The target is the fibronectin-binding protein of an unclassified Geobacillus, and the chain shown may be only one domain of it.

Target sequence: MLEKFILNHQYNFIKKQVEMLKQNINQNIDNDVLANIREMSLNKVVSQFSNLNEEQYRLLSEINKIKTELEFDEYIKRIYDYTKHFPYLSEVKLRKLFKNVKKLNIPRNIFNEDKPLTYVSWNDLGSFRKFFIYQFNNKIVGFQSRITLCNKKGYCAFCNSFEELVLISSNSKHNNQTSYYKAFGHYVCLDSERCNKNITDTKQLDEFVRKLYLTRGAR

Starting binder, a minibinder: MIVRLNLDKMEVEVFPPIDPDADDDPDEIDPLGLTPYQRKLHRIAEKYIAVGLDILQRLKAAQ

Predicted starting complex, target first:
Amino acid sequence: MLEKFILNHQYNFIKKQVEMLKQNINQNIDNDVLANIREMSLNKVVSQFSNLNEEQYRLLSEINKIKTELEFDEYIKRIYDYTKHFPYLSEVKLRKLFKNVKKLNIPRNIFNEDKPLTYVSWNDLGSFRKFFIYQFNNKIVGFQSRITLCNKKGYCAFCNSFEELVLISSNSKHNNQTSYYKAFGHYVCLDSERCNKNITDTKQLDEFVRKLYLTRGAR
Amino acid sequence: MIVRLNLDKMEVEVFPPIDPDADDDPDEIDPLGLTPYQRKLHRIAEKYIAVGLDILQRLKAAQ
Repeated sequence: MLEKFILNHQYNFIKKQVEMLKQNINQNIDNDVLANIREMSLNKVVSQFSNLNEEQYRLLSEINKIKTELEFDEYIKRIYDYTKHFPYLSEVKLRKLFKNVKKLNIPRNIFNEDKPLTYVSWNDLGSFRKFFIYQFNNKIVGFQSRITLCNKKGYCAFCNSFEELVLISSNSKHNNQTSYYKAFGHYVCLDSERCNKNITDTKQLDEFVRKLYLTRGAR
Repeated sequence: MIVRLNLDKMEVEVFPPIDPDADDDPDEIDPLGLTPYQRKLHRIAEKYIAVGLDILQRLKAAQ
């Protein structure tokens, strides 16, 4: 039995490659062009992983052999079976991630869904806070940002999809310096469930976390 | 007051006036743990963050 090895954002990336391939097949394009597209799709899928074993590579490479819409759907279902769920955290561990947070109200349903997630998030609009749980450098971190409703659609910084947005912002660790005040922010999905279905890379999440935890004054 | 916007990093720096004796009354606990003066500076910074983000939205829509 092959162990689960695919992260949620990698699954979403693979799913997008499959949908692109399905569209090219439906457009009745030249067989030589289609063969090149299949090779490129496989190369892109494999490039999401750093250390594939032989069995993992064989699973992923099946994208090269499927031709019908049913076979693509079955491939997506198989890849989903090897997609990791977000690690479950006990209430004790959740409280430790946010130990300095006043009036922390963790929604009970954030871990009840049997779905892979890139990050866990919820909004506390009454206190203008958005909370995040994220696996960064193989460690689970909890953090928060200020949230402001903006009632607009646009491109989310985390998933690059056109979605309903909120403004999130935070400050630099330099706040003890009185010479200037530094803040940073992004437009991100109002709905983190939609964001988790769209996200195909974690570069912006990683950068946001780096800004929160690293001293910026030395750089 | 000087405000400096970095569009590559989407960061804003606010260089405040010397006298912070503006009559700002903190009416609520800040979500980031800021002093009342820092909260004022943060909200100024947020306005310019939003300006920068709106520019980037328009650039992305044109691609």

Every structure and every binding effect described here comes from computation; none was measured.

If we make Val14→Phe/Leu34→Phe/Gln57→Ser in the binder, does the target get a stronger partner than the starting design? No, a much weaker one, by prediction. Position 14 lies on the binder's edge strand, and Phe14 keeps the backbone pairing with the target's Tyr181. Phe34, in a loop, still packs on Tyr181 and adds Asn171. On the helix, Gln57 had packed on the target's Gly154, Tyr155 and Tyr187, with its side chain hydrogen-bonded to the backbone of Tyr155; Ser57 has no steady contact. Serine is probably too short to replace glutamine here, but the three changes came together, so the blame can't be assigned. The starting design remains the working design.

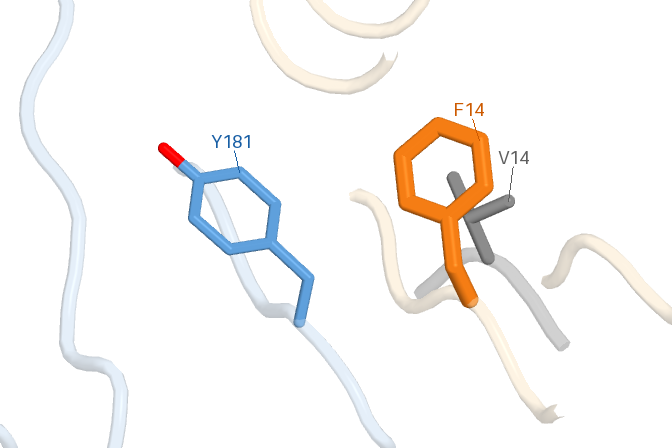
Val14→Phe beside the target's Tyr181, with the old side chain in gray, the new one in orange and the target in blue. Only one of the repeated predictions is pictured each time, with dashes for its possible hydrogen bonds; the text follows the consensus of the predictions, so the two can differ.

Which direction does binding move with Glu28→Asp? Upward, the model predicts, and the change is carried forward. Yet residue 28, in a binder loop, touches nothing steadily on the target before or after. The negative charge stays and the side chain is merely shorter. Small shifts appear elsewhere: the binder's Leu34 now reaches the target's Asn171, while its Arg43 no longer sits near the like-charged Arg146. None of this clearly explains the gain.

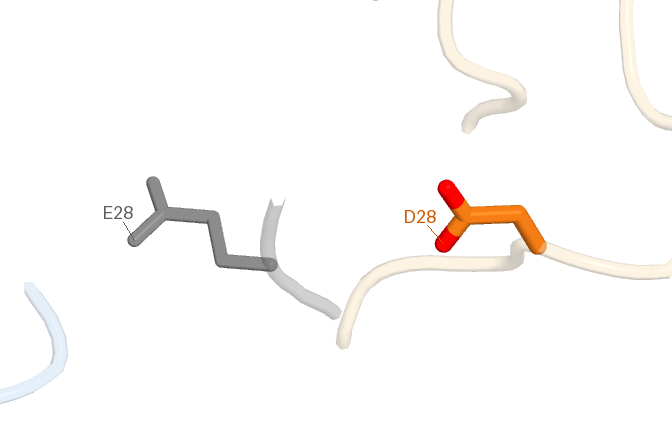
Glu28→Asp in its loop, with the old binder laid onto the new pose and no target residue close enough to be drawn.

Does the Leu32→Tyr variant bind the target less or more avidly than the working design? About equally avidly, as computed, so Leu32 stays. This loop residue packs on the target's Gln144, Ser145 and Arg146, and Tyr32 does the same while adding a hydrogen bond to Asn171. Meanwhile the binder's Leu34 lets go of Asn171 and Tyr181, and His42 stops packing on Ser169. Perhaps the new polar contact only pays for those losses.

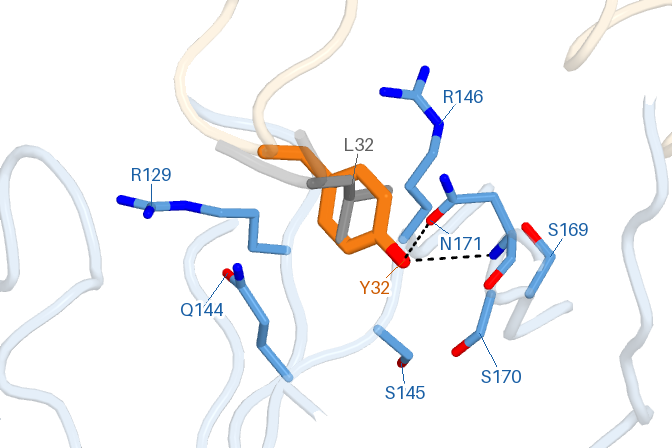
Leu32→Tyr near the target's Arg129, Gln144, Ser145, Arg146, Ser169, Ser170 and Asn171.

After Pro26→Glu/Leu32→Phe/Glu46→Asp, is the predicted binding to the target going down? No, it goes up, and all three changes join the working design. Phe32 keeps leucine's contacts with Gln144, Ser145 and Arg146 and adds Arg129; a larger, aromatic side chain plausibly covers more of this patch. On the helix, Asp46 gives up Glu46's salt bridge with the target's Arg146 but keeps the hydrogen bond to Ser169. Glu26, like Pro26, sits in a loop without steady contact. Which change earns the gain, this step can't say.

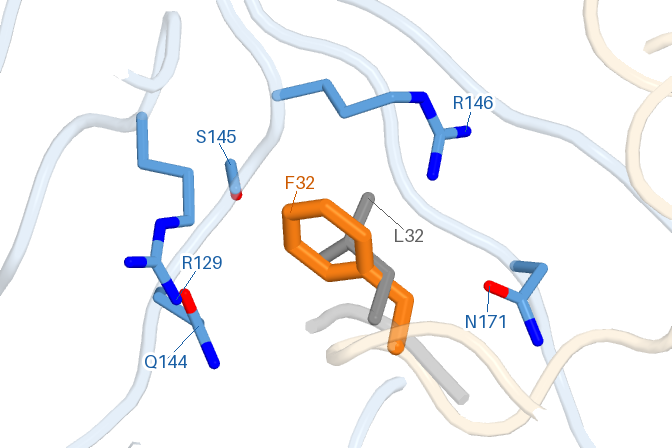
Leu32→Phe near the target's Arg129, Gln144, Ser145, Arg146 and Asn171.

Would Met10→Asn/Glu13→Val/Asp54→Phe make the binder a stronger partner for the target? No, a far weaker one is predicted, and the working design stands. On the strand, Met10 packed on the target's Ala157, while Asn10 only grazes His186. Glu13 had salt bridges with Lys182 and Lys211; Val13 merely packs on Lys182. On the helix, Asp54 had a salt bridge with Lys152 and a hydrogen bond to Tyr187, and Phe54 has neither. The whole pose shifts. Losing two acids that face lysines is a likely cost, though the step doesn't separate it from the change at 10.

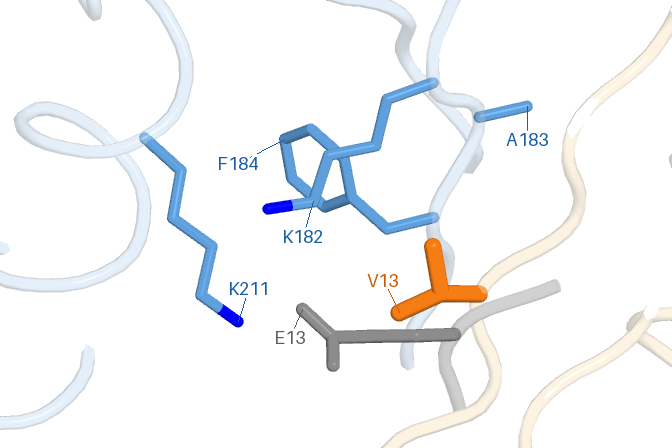
Glu13→Val near the target's Lys182, Ala183, Phe184 and Lys211.

Which way does binding go with Leu53→Lys alone? Downward, and by a wide margin, in the prediction; Leu53 is kept. This helix residue packs on the target's Leu167, Gly185, His186 and Tyr187. Lys53 still packs on most of them, losing His186, and its side chain gains a hydrogen bond to the backbone of Gly185. The likely trouble is a charged group placed where a greasy one was packed, a cost that one hydrogen bond doesn't seem to cover.

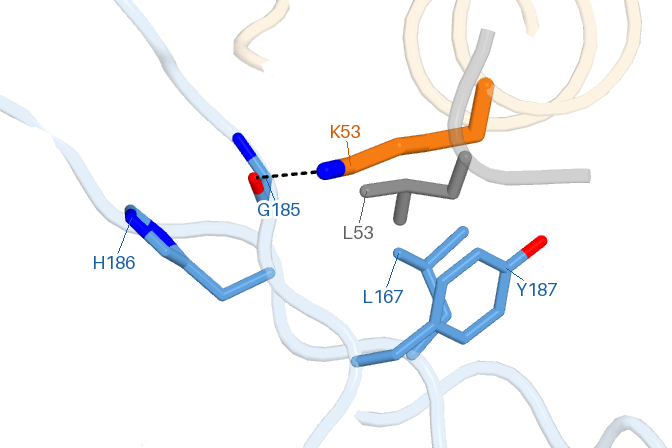
Leu53→Lys near the target's Leu167, Gly185, His186 and Tyr187.

Take Glu13→Val by itself: is the target bound more avidly, or less? Less avidly, by prediction, so Glu13 remains. The strand residue trades its salt bridges with the target's Lys182 and Lys211 for packing on Tyr180 and Lys182. The neighboring Glu11 picks up a salt bridge with Lys182 but loses its contacts with His186. Valine can't offer a negative charge to the two lysines, which is probably what hurts.

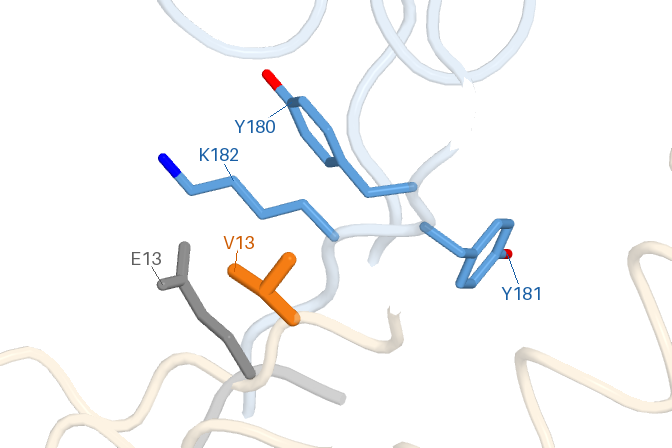
Glu13→Val near the target's Tyr180, Tyr181 and Lys182, with the old binder laid onto the new pose.

After Val12→Ile, does the computed binding go down? No, it stays about level, and the working design keeps Val12. This strand residue pairs backbone to backbone with the target's Gly185, and Ile12 does so too, now also packing on that glycine. Elsewhere, Asp46 loses its hydrogen bond to Ser169, and Ile49 some packing on Ala183 and Phe184. The two side chains are close kin, both greasy and branched, so a small effect is no surprise.

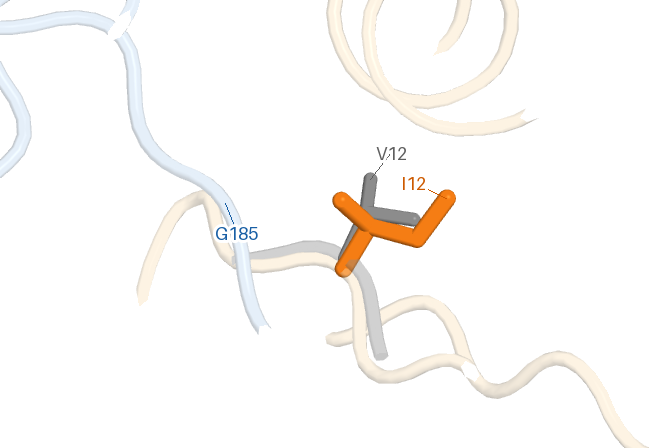
Val12→Ile beside the target's Gly185.

Could Val14→Glu/Phe32→Tyr/Asp54→Thr give the target a stronger partner? No, a much weaker one is expected, and nothing is carried forward. In the working design, Val14 pairs through its backbone with the target's Ala183, Phe32 packs on Arg129, Gln144, Ser145 and Arg146, and Asp54 holds Lys152 by a salt bridge and Tyr187 by a hydrogen bond. For the variant, the model can't settle on a trustworthy placement, so there are no new contacts to read. Threonine's lack of charge opposite Lys152 may contribute, but the step isolates nothing.

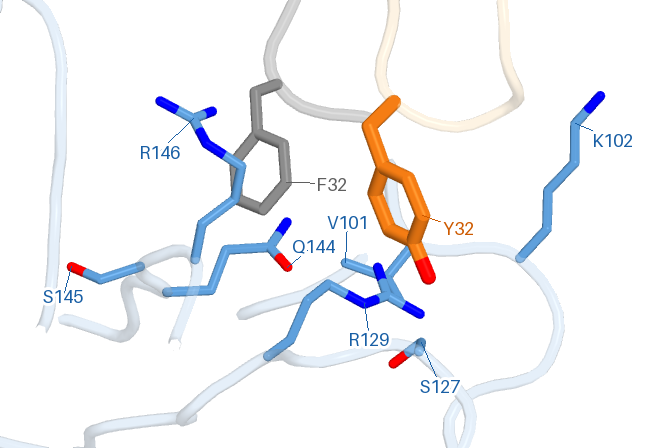
Phe32→Tyr near the target's Val101, Lys102, Ser127, Arg129, Gln144, Ser145 and Arg146, with the variant laid onto the earlier design's pose.

In which direction does Glu13→Gln take us? Downward, the model says, and Glu13 stays. Glutamine is nearly glutamate's size but carries no charge. Gln13 packs on the target's Tyr180, and the salt bridges with Lys182 and Lys211 are gone. Since the shape hardly changes, the missing charge is the likeliest reason.

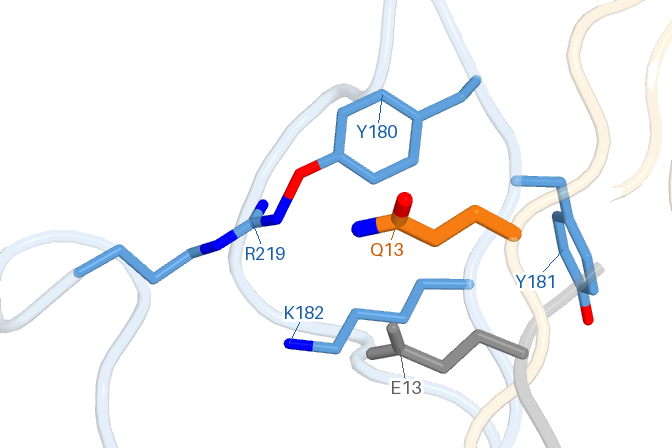
Glu13→Gln near the target's Tyr180, Tyr181, Lys182 and Arg219, with the old binder laid onto the new pose.

Is the target held more or less avidly after Leu34→Met? Less avidly, as predicted, and the working design keeps Leu34. Both side chains are greasy, and both pack on the target's Asn171 from the same loop. Away from the change, Met10 loses Ala157 and Glu11 loses His186, while Lys9 and Met10 gain backbone hydrogen bonds to Lys211 and Gly185. Contacts come and go, and they don't account for the loss.

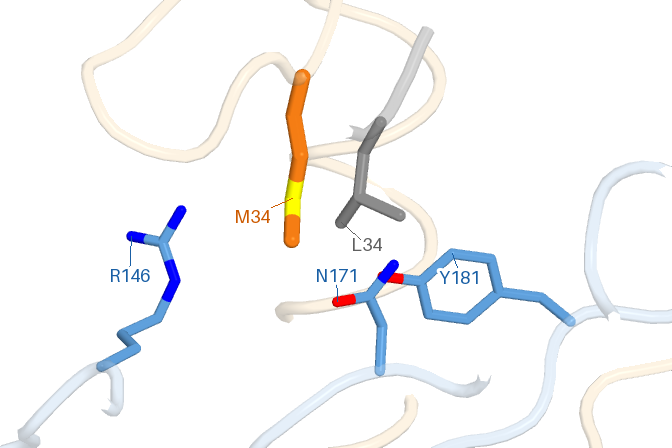
Leu34→Met near the target's Arg146, Asn171 and Tyr181.

With Asp46→Trp, is binding to the target going down? Yes, steeply, in the computation, so Asp46 stays. This helix residue makes a hydrogen bond to the target's Ser169. With Trp46 the model finds no placement it can trust, so any new contacts are unknown. Tryptophan is far bulkier than aspartate and has no negative charge; it may simply not fit so close to the target.

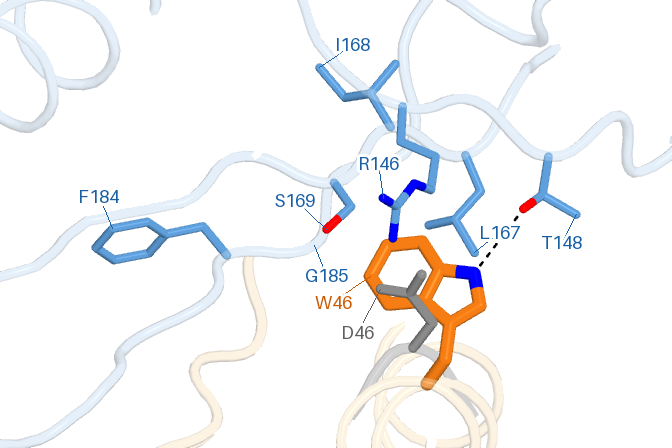
Asp46→Trp near the target's Arg146, Thr148, Leu167, Ile168, Ser169, Phe184 and Gly185.

Does Val12→Thr/Glu13→Ala/Asp46→Glu produce a stronger partner? No, a far weaker one, by prediction, and the working design is unchanged. Thr12 pairs its backbone with the target's Ala183 instead of Gly185. Ala13 only brushes Tyr180, Tyr181 and Lys182, without Glu13's salt bridges to Lys182 and Lys211. Glu46 keeps the hydrogen bond to Ser169 and packs on it and on Leu167. Losing the charge at 13 probably contributes, though the shares of the other two changes stay unknown.

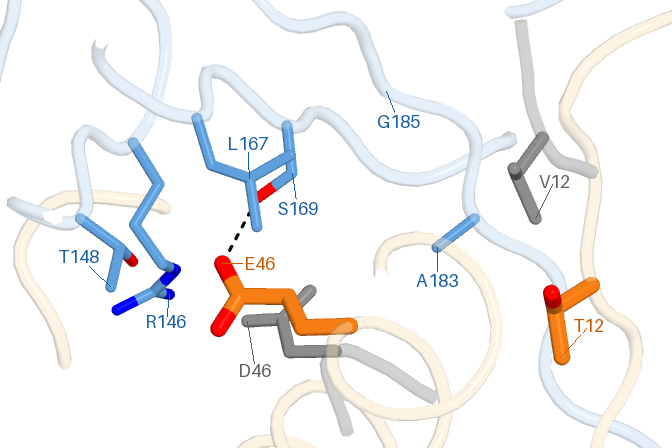
Asp46→Glu and Val12→Thr near the target's Arg146, Thr148, Leu167, Ser169, Ala183 and Gly185.

And Pro16→Val, which way does it move binding? Upward, in the prediction, and Val16 enters the working design. At this end of the strand, Pro16 packed on the target's Tyr181; Val16 instead pairs with it backbone to backbone. Next door, Pro17 now packs on Tyr180, and Ile18 packs there too and pairs its backbone with Ser179. Proline has no backbone N–H and valine does, so valine is better suited to strand pairing, a plausible source of the gain.

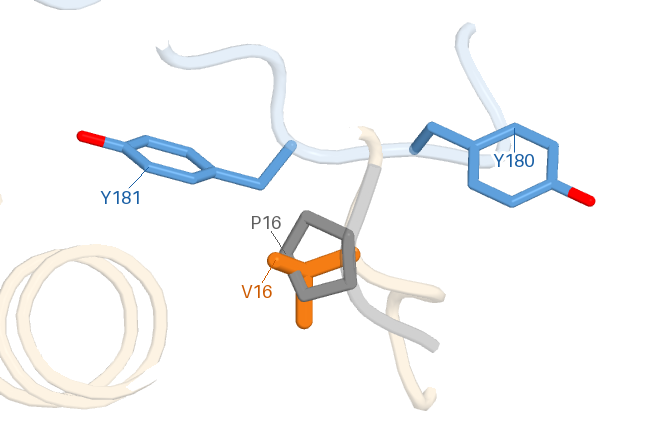
Pro16→Val beside the target's Tyr180 and Tyr181.

Now Asp8→Glu/Val12→Ile/Leu53→Lys: more avid, or less? Much less avid, the model predicts, and none of it is kept. Asp8, in a loop, loses its backbone hydrogen bond to the target's Gln204 on becoming Glu8. Ile12 no longer pairs with Gly185. Lys53 forms hydrogen bonds to the backbone of Gly185 and to His186, but gives up packing on Leu167. The pose shifts as a whole. A charge at 53 again looks unfavorable, since that change also did badly alone, while Val12→Ile alone was harmless.

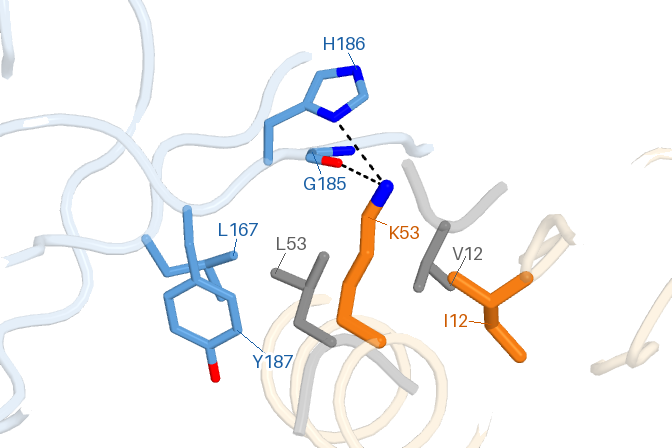
Leu53→Lys and Val12→Ile near the target's Leu167, Gly185, His186 and Tyr187.

After Pro17→Ser, does binding fall? No, it holds about level by computation, and Pro17 stays. Pro17 packs on the target's Tyr180, whereas Ser17 makes only faint contact with Tyr180 and Ser179. Apparently that packing contributes little to the predicted binding.

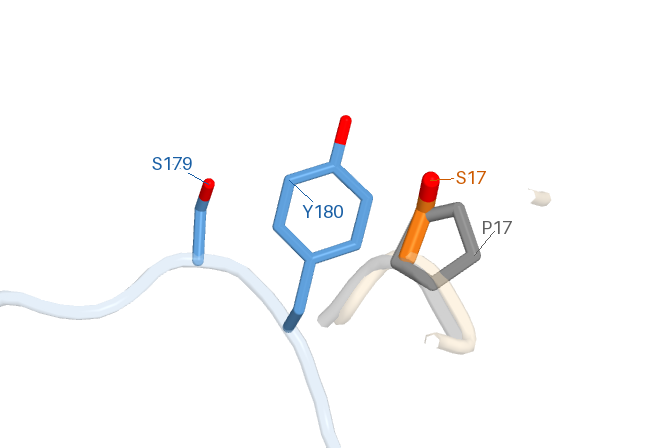
Pro17→Ser near the target's Ser179 and Tyr180.

Would Val16→Pro/Asp28→Glu/Phe32→Leu together make a stronger partner? No, a weaker one is predicted, and the working design holds. Pro16 packs on the target's Tyr181 but loses the backbone pairing. Leu32 keeps Arg129 and loses Gln144, Ser145 and Arg146. Glu28, like Asp28, touches nothing steadily. Asp46 does gain a salt bridge with Arg146, evidently not enough to compensate. All three changes restore starting residues, and the lost strand pairing is one likely cost among them.

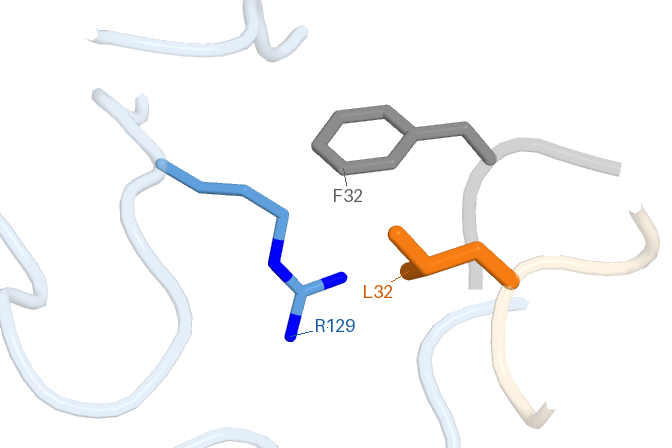
Phe32→Leu near the target's Arg129, with the old binder laid onto the new pose.

Where does Val14→Ala send binding? Nowhere much; the prediction stays flat, and Val14 is retained. The backbone pairing with the target's Ala183 is the same before and after. Alanine is smaller, but the contact here runs through the backbone, which probably explains why trimming the side chain matters so little.

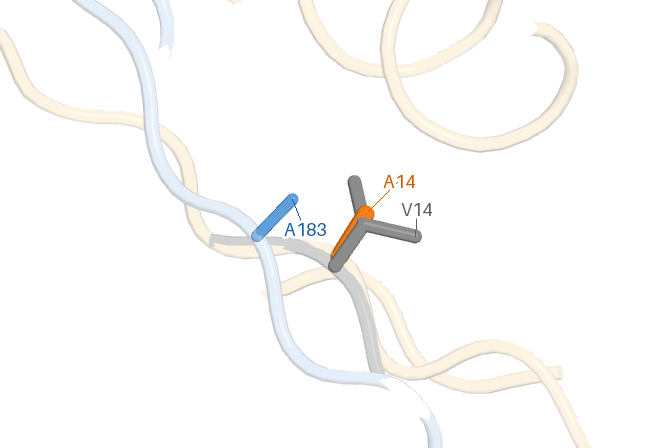
Val14→Ala beside the target's Ala183.

So the best design overall is the one that took in Pro16→Val, on top of Glu28→Asp and Pro26→Glu/Leu32→Phe/Glu46→Asp. It is predicted to bind far better than the starting design, with a confidently modelled interface. Whether it binds in reality is unknown.

Best design: MIVRLNLDKMEVEVFVPIDPDADDDEDDIDPFGLTPYQRKLHRIADKYIAVGLDILQRLKAAQ

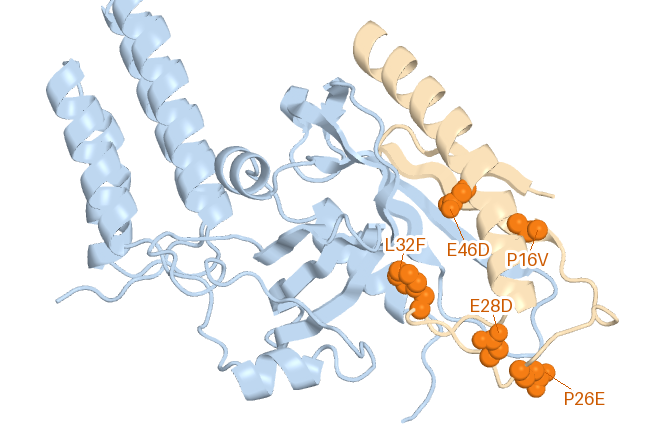
The whole final complex, with the target in pale blue, the binder in pale orange and the side chains that differ from the start as orange spheres.

What, then, does this target want from a binder? The predictions favor a strand laid along the target's own, from Ser179 to Gly185, with backbone pairing at binder positions 12, 14, 16 and 18. At 16, choose a residue that can pair, such as valine, over proline. At 12 and 14 the side chain has some freedom: isoleucine at 12 and alanine at 14 cost little. Phenylalanine and glutamate at 14 appeared only in mixed steps that did badly, so they remain doubtful.

Position 13 wants a negative charge facing the target's Lys182 and Lys211. Valine and glutamine each weaken the predicted binding alone, and alanine fared badly in company. Aspartate at 54, opposite Lys152, looks worth keeping for the same reason, though it was only ever replaced along with other residues.

On the helix, position 53 wants a greasy side chain such as leucine against Leu167, Gly185, His186 and Tyr187; avoid lysine. Position 46 wants something small enough to reach Ser169. Aspartate serves, tryptophan does not, and whether aspartate beats glutamate is unresolved. Glutamine at 57 makes useful-looking contacts around Tyr155, but its loss was tested only in company.

In the loop, a broad aromatic at 32 suits the patch around Arg129 and Arg146, with the caution that phenylalanine was never tried there alone. Leucine at 34 is preferred to methionine, for reasons the contacts don't show. Aspartate at 28 helps without touching the target, a reminder that contacts don't tell the whole story. Position 17 matters little. Above all, avoid removing the acid at 13 or placing a charge at 53.